The target was a gamma-butyrobetaine hydroxylase-like N-terminal domain-containing protein from Pseudomonadota, possibly just one domain of it. Its site was largely helical and mixed charged side chains with exposed hydrophobic ones.

Target sequence: MISPTEIVLDHPARTLTLSWPDGHTQRIGYAQLRVDCPCAECRKIRLDGGRVDARPDLTLDSLEAAGYGIRAVFGDGHARGIYPWPYLADMTARP

Starting binder, a nanobody (VHH): EVQLVESGGGLVQAGGSLRLFCAASGFTSGYIYSAWLRQAPGKRREWVALIESDGSTEYADSVKDRFTISRDNAKNTVSLQMNSLKPEDTAIYFCAREIRPGRVLWGQGTQVTVSS

Numbering runs sequentially along each chain, not by an antibody scheme. All structures and changes in binding described here were computed, and none was measured.

At the start, the binder's Tyr33, Ala35, Leu37 and Trp106 gathered around the target's Leu47, with Tyr33 also lying against the target's Arg43. The binder's Glu52 and Glu58 formed salt bridges with the target's Arg43 and Lys44, respectively, and its Trp47 leaned on that lysine. Ile32 in the binder's CDR1 loop, with Arg100 and Pro101 in CDR3, met a second target patch made of Tyr87, Asp90 and Met91. Each variant was built on the running best, initially this design, and compared with it.

The first variant had lysine in place of Arg100, which hydrogen-bonded to the backbone of the target's Asp90. Predicted affinity was essentially unchanged, and arginine stayed. Lysine only grazed Asp90, suggesting that the hydrogen bond contributed little.

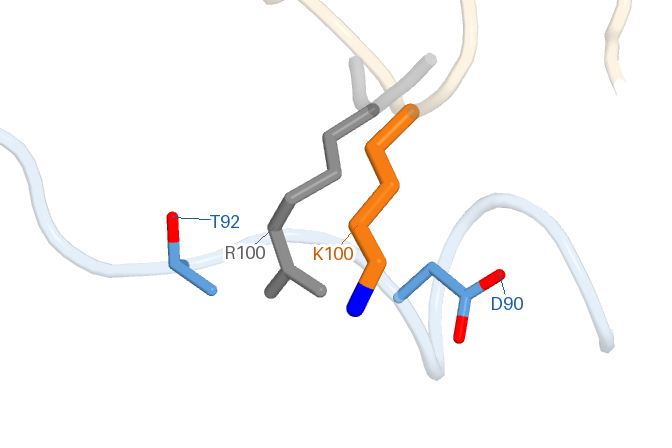
Lysine in place of Arg100 near the target's Asp90 and Thr92, with the old side chain gray, the new one orange and target residues blue. Here and below, any dashes link polar atoms that lie close in one sampled model; the text goes by what most predictions agree on, which may be fewer bonds.

Next came methionine in place of Pro101 and glutamine in place of Gly102. The proline rested on the target's Tyr87, Asp90 and Met91, while the glycine brushed its Asp36, Arg46 and Tyr87. This variant was predicted to bind worse. It could not be placed reliably on the target, so its contacts were unknown; longer side chains may have crowded this turn of CDR3.

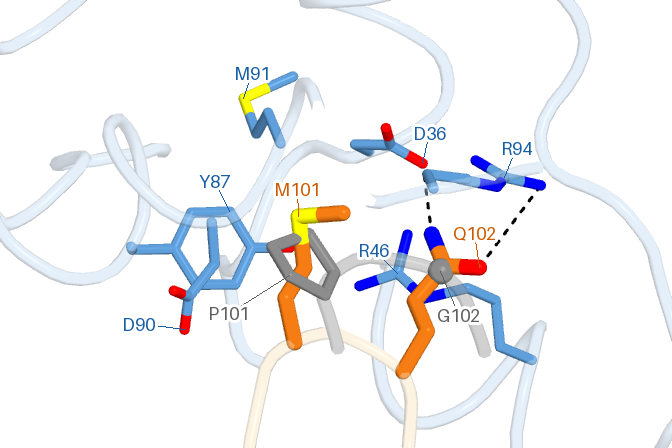
Methionine in place of Pro101 and glutamine in place of Gly102, near the target's Asp36, Arg46, Tyr87 and Met91.

Methionine in place of Ala96 was paired with aspartate in place of Glu98. Both original CDR3 residues made only light contact, alanine with the target's Leu47 and glutamate with its Arg46 and Tyr87. The pair underperformed in silico. No dependable binding geometry emerged, and either mutation could have disturbed the loop.

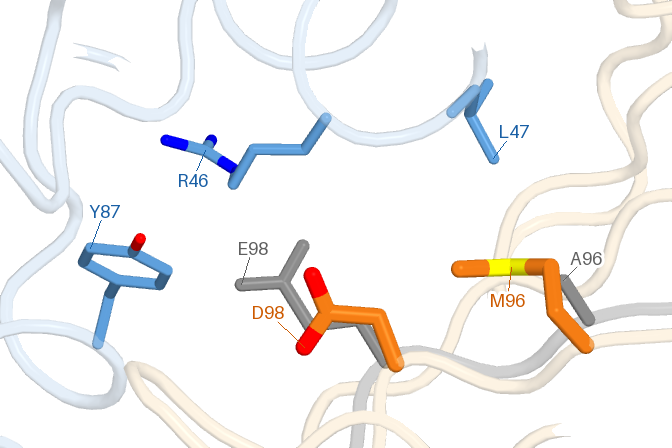
Methionine in place of Ala96 and aspartate in place of Glu98, with the target's Arg46, Leu47 and Tyr87.

Another variant put tyrosine in place of Glu52, the CDR2 partner of the target's Arg43, and leucine in place of Arg100, which reached the backbone of the target's Asp90. Predicted affinity was lower. The binder's placement was uncertain, but tyrosine cannot form a salt bridge, which offered one plausible cause.

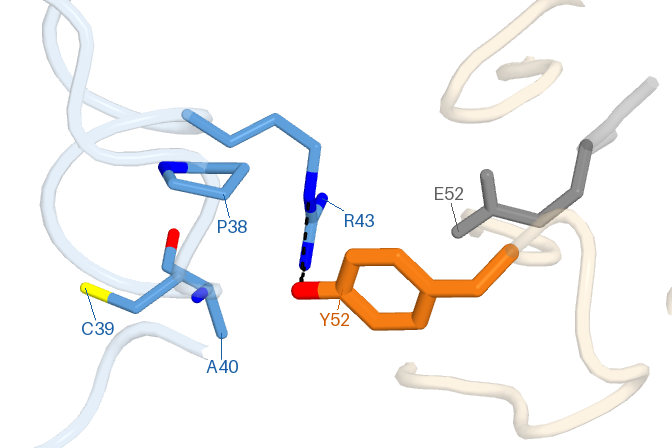
Tyrosine in place of Glu52, near the target's Ala40 and Arg43.

Asparagine in place of Tyr33, lysine in place of Ala96 and glycine in place of Pro101 came together. Tyrosine had covered the target's Arg43 and Leu47, alanine had skimmed that leucine, and proline had sat on the Tyr87 patch. The result was expected to be a weaker binder. No clear complex was obtained; lost packing surface, a charge beside a hydrophobic residue and a looser loop were all possible costs.

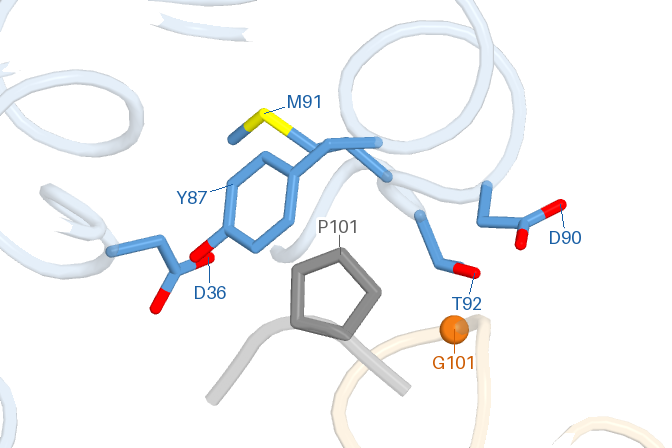
Glycine in place of Pro101, laid onto the earlier design's pose, with the target's Tyr87, Asp90 and Met91.

Tryptophan in place of Pro101 changed only the residue lying on the target's Tyr87, Asp90 and Met91. The mutation was expected to reduce affinity. It left no trustworthy orientation, perhaps because the large indole could not fit where the compact proline ring had.

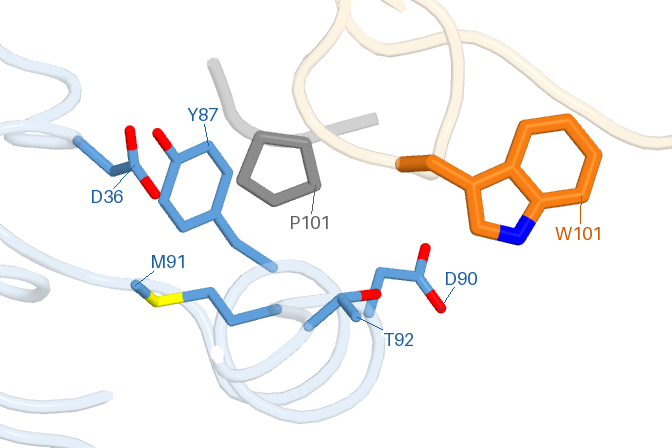
Tryptophan in place of Pro101, overlaid on the earlier pose, beside the target's Tyr87, Asp90 and Met91.

Aspartate in place of Pro101 brought a small, charged side chain to the same patch. Binding was predicted to be worse. The contacts could not be established, though a carboxylate would probably sit poorly near the target's Asp90 and Met91.

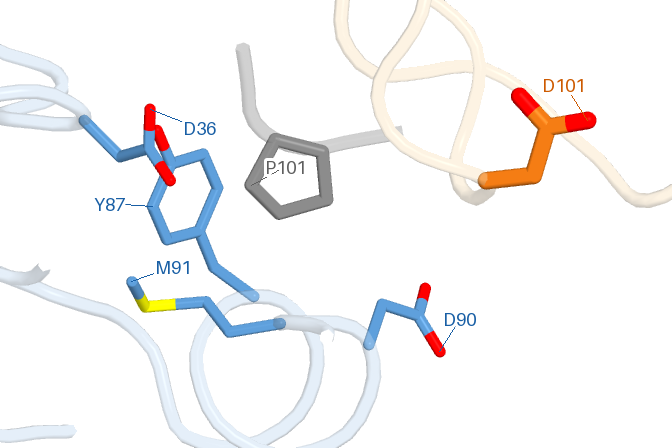
Aspartate in place of Pro101, overlaid on the earlier pose, with the target's Asp36, Tyr87, Asp90 and Met91.

Methionine in place of Ala96, at the edge of the target's Leu47, was then combined with asparagine in place of Pro101, on the Tyr87 patch. This variant underperformed in silico and had no settled placement. Neither mutation could be singled out, but such varied proline replacements had now fared poorly that the ring's shape or backbone restraint seemed important.

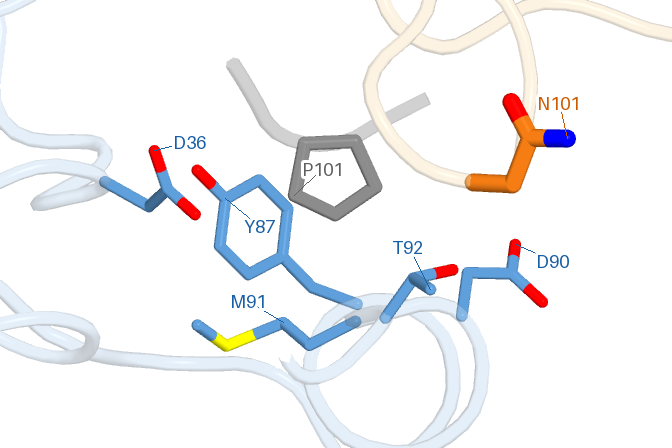
Asparagine in place of Pro101, laid onto the earlier pose, near the target's Tyr87, Asp90 and Met91.

In CDR2, tyrosine went in place of Leu50, which lightly touched the target's Arg43 and Leu47. Predicted affinity was higher, and this variant became the running best. Tyr50 made only glancing contact with Arg43, so its own contacts did not explain the gain. An aromatic ring may have helped to seat neighboring side chains.

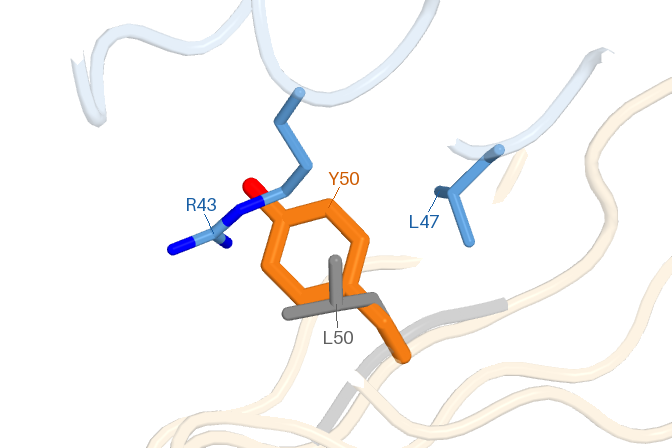
Tyrosine in place of Leu50, with the target's Arg43 and Leu47.

Leucine in place of Val104 lengthened a CDR3 side chain that now rested against the target's Arg46. The variant was predicted to bind worse. Leucine kept that contact and also reached the target's Leu47, but a salt bridge between the binder's Glu98 and Arg46, present in the running best, disappeared. That loss may have outweighed the added packing.

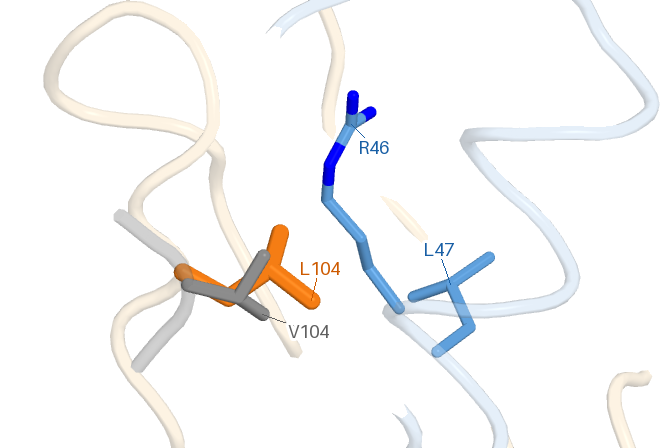
Leucine in place of Val104, with the target's Arg46 and Leu47.

Isoleucine in place of Tyr50 was tried with leucine in place of Arg100. In the running best, these residues just brushed the target's Arg43 and Thr92, respectively. Predicted affinity was much lower, and no reliable complex emerged. Removing the recently gained tyrosine probably contributed, although the arginine's share could not be separated.

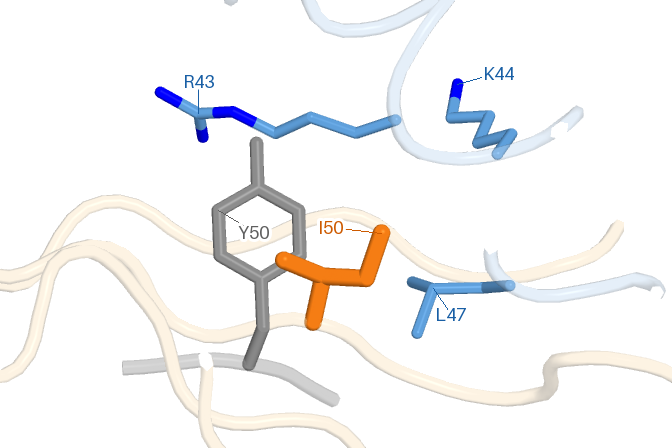
Isoleucine in place of Tyr50, near the target's Arg43, Lys44 and Leu47.

The following variant carried tryptophan in place of Tyr33, glycine in place of Ala35 and isoleucine in place of Tyr50. Tyr33 and Ala35 had pressed on the target's Leu47, and both tyrosines had met its Arg43, Tyr50 only faintly. It was expected to be a far weaker binder. Its contacts were unresolved, but the mutations together probably distorted the surface facing that target helix.

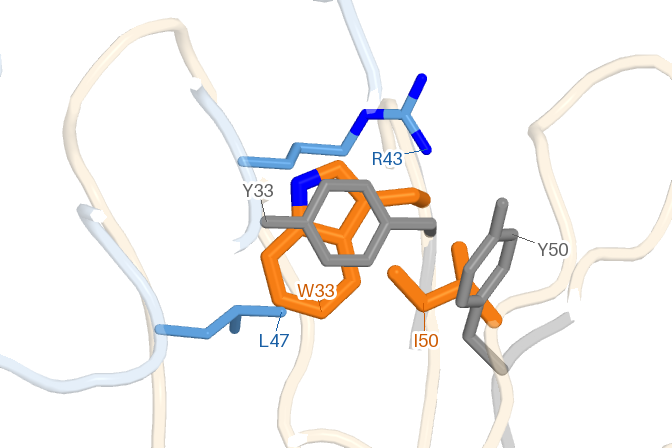
Tryptophan in place of Tyr33 and isoleucine in place of Tyr50, with the target's Arg43 and Leu47.

Phenylalanine in place of Tyr31, histidine in place of Ile32 and alanine in place of Gly102 were introduced together. Tyr31 had no consistent partner, Ile32 lay on the target's Tyr87, and Gly102 skimmed the target's Asp36, Arg46, Tyr87 and Arg94. The combination outperformed the running best in silico and was carried forward.

His32 kept the Tyr87 contact and added packing and a hydrogen bond with the target's Asp90. Ala102 settled against Asp36 and Arg46, its backbone hydrogen-bonding to Tyr87, and the binder's Tyr50 now lay against the target's Arg43. In exchange, the binder lost Ala35's packing on Leu47, Trp47's on Lys44 and Glu98's salt bridge to Arg46. A polar ring beside an aspartate and a methyl group filling a small gap plausibly helped, but no mutation was isolated.

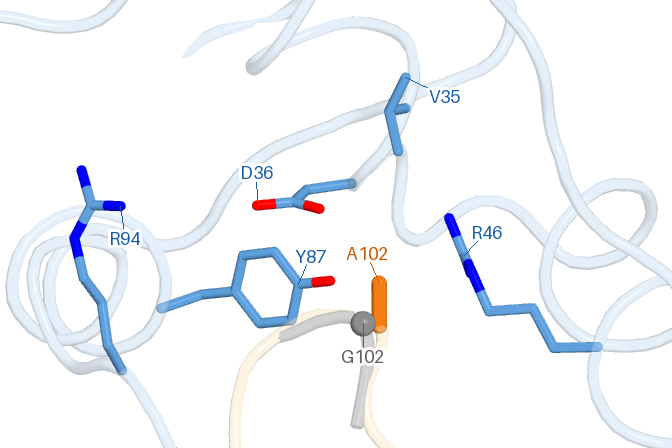
Alanine in place of Gly102, among the target's Val35, Asp36, Arg46, Tyr87 and Arg94.

Aspartate in place of Glu52 shortened the partner of the target's Arg43, while tyrosine in place of Ala102 enlarged the residue against its Asp36, Arg46 and Tyr87. This variant was predicted to bind far worse. It had no well-defined placement, and a ring forced into a space suited to a methyl group was a likely cause.

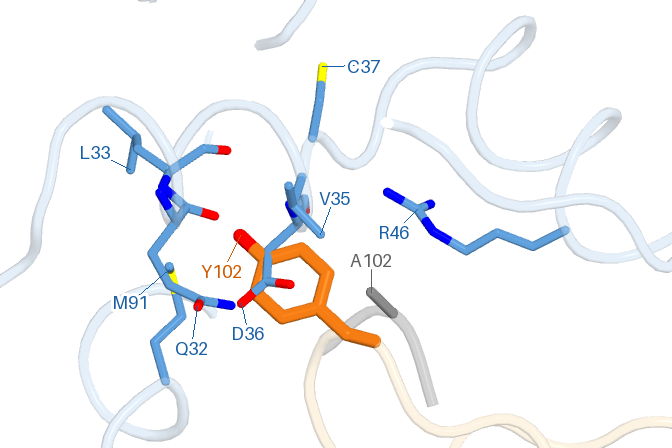
Tyrosine in place of Ala102, overlaid on the earlier pose, near the target's Val35, Asp36 and Arg46.

Leucine in place of Tyr33 then accompanied aspartate in place of Glu52. Both original residues engaged the target's Arg43, and the tyrosine also covered its Leu47. The pair was expected to reduce affinity. Both replacements kept those interactions, and the binder gained contacts from Ala35, Glu58 and Trp106 to the target's Leu47, Lys44 and Gly49, respectively. However, Tyr50 no longer packed against Arg43, so the fit around that arginine may have mattered more than the additions.

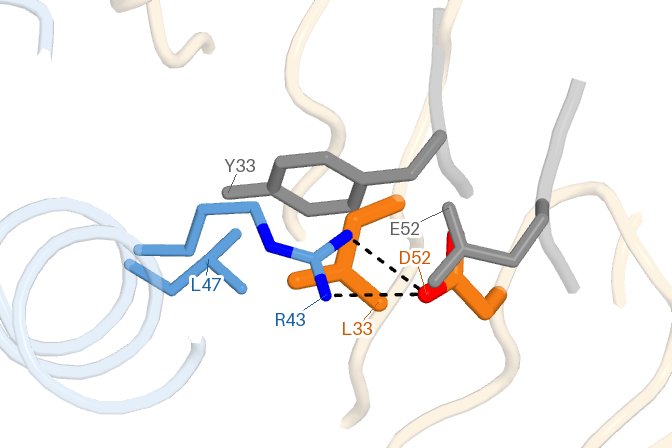
Leucine in place of Tyr33 and aspartate in place of Glu52, with the target's Arg43 and Leu47.

Leucine in place of Tyr33 was also combined with valine in place of Ala96 and lysine in place of Ala102. Tyr33 lay over the target's Arg43 and Leu47, Ala96 grazed that leucine, and Ala102 met the target's Asp36, Arg46 and Tyr87. Predicted affinity was far lower, with no credible bound arrangement. Among several possible causes, lysine may have been too long, or repelled by Arg46 despite the nearby aspartate.

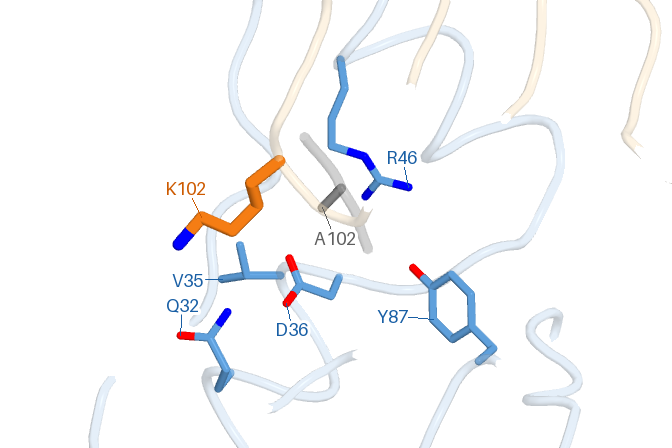
Lysine in place of Ala102, near the target's Asp36, Arg46 and Tyr87.

Histidine in place of Tyr33 put a smaller ring at the position spanning the target's Arg43 and Leu47. The variant underperformed in silico. Histidine held only Arg43, and the binder shifted: its Phe31 reached the target's Pro86 and Tyr87 and its Ala35 regained Leu47, but His32 lost its hold on Tyr87 and Asp90. Tyrosine's larger ring probably helped to set the binder's orientation.

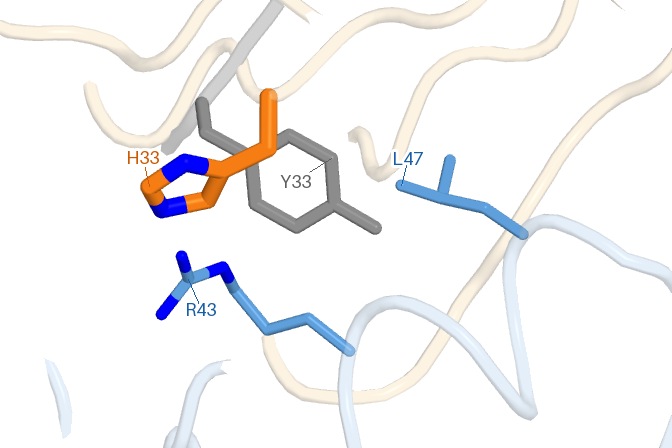
Histidine in place of Tyr33, with the target's Arg43 and Leu47.

Phenylalanine went in place of Glu98, which by then made only faint contact with the target's Tyr87. This mutation was expected to reduce affinity sharply. The binder could not be positioned with confidence, and the light original contact did not explain so large an effect. A bulky ring may have disrupted CDR3's shape.

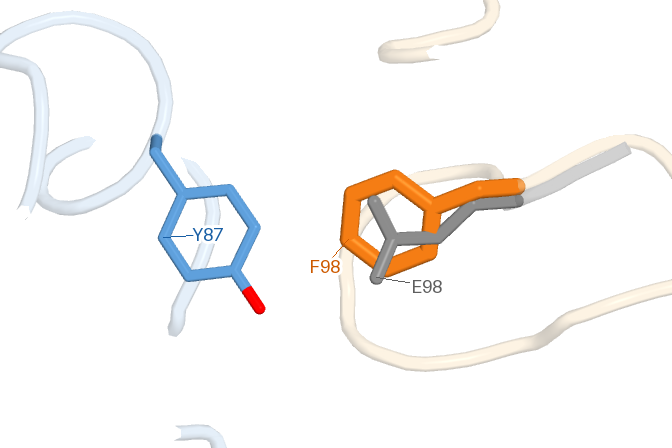
Phenylalanine in place of Glu98, laid onto the earlier pose, beside the target's Tyr87.

Arginine in place of Ser53 was paired with leucine in place of Val104. The serine, in CDR2, had no regular target partner, and the valine now only brushed the target's Leu47. The variant was expected to be a stronger binder and became the running best. Arg53 reached the target's Pro86, while Leu104 lay against its Arg46 and Leu47. The same leucine had earlier lowered predicted affinity, but the Glu98 salt bridge lost on that occasion was already absent here. Its packing may therefore have come at less cost, or Arg53 may have supplied the gain.

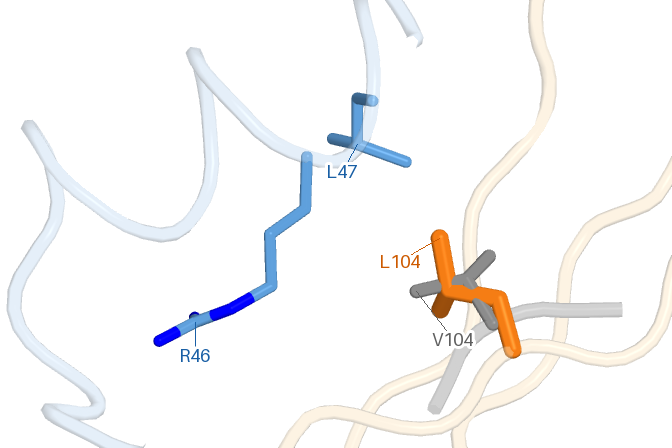
Leucine in place of Val104, beside the target's Arg46 and Leu47.

That variant was the best overall, with a confidently modelled interface and far higher predicted affinity than the start. It carried phenylalanine in place of Tyr31, histidine in place of Ile32, tyrosine in place of Leu50, arginine in place of Ser53, alanine in place of Gly102 and leucine in place of Val104.

Final sequence: EVQLVESGGGLVQAGGSLRLFCAASGFTSGFHYSAWLRQAPGKRREWVAYIERDGSTEYADSVKDRFTISRDNAKNTVSLQMNSLKPEDTAIYFCAREIRPARLLWGQGTQVTVSS

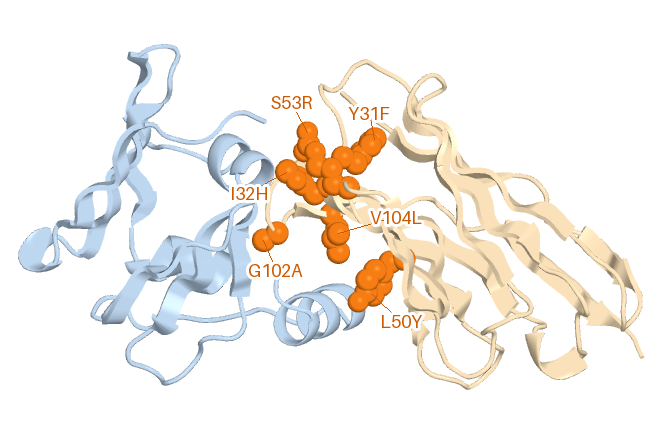
The whole final complex, with the target pale blue, the binder pale orange and side chains that differ from the start as orange spheres.

Overall, the predictions favored a binder that held both patches of the site. Around the target's Arg43, they favored aromatic rings at binder positions 33 and 50 and glutamate at 52, a combination suited to arginine's flat, positively charged end. The target's Leu47 was best served by hydrophobic cover from the binder's Tyr33, Leu37 and Trp106, with Leu104 favored only alongside other mutations.

At the target's Tyr87, Asp90 and Met91, the favored arrangement was proline at binder position 101 with a hydrogen-bonding histidine at 32. It was flanked by a small alanine at 102, against the target's Asp36 and Arg46, and an arginine at 53, reaching its Pro86. The histidine, alanine and arginine were supported only as parts of combinations.

The predictions disfavored replacing the binder's Pro101 or Tyr33, putting a bulky ring at 98, and combinations that removed Tyr50, altered Glu52 or placed a large side chain at 102. They also did not reward extra contacts for their own sake: the value of a new contact appeared to depend on what it displaced.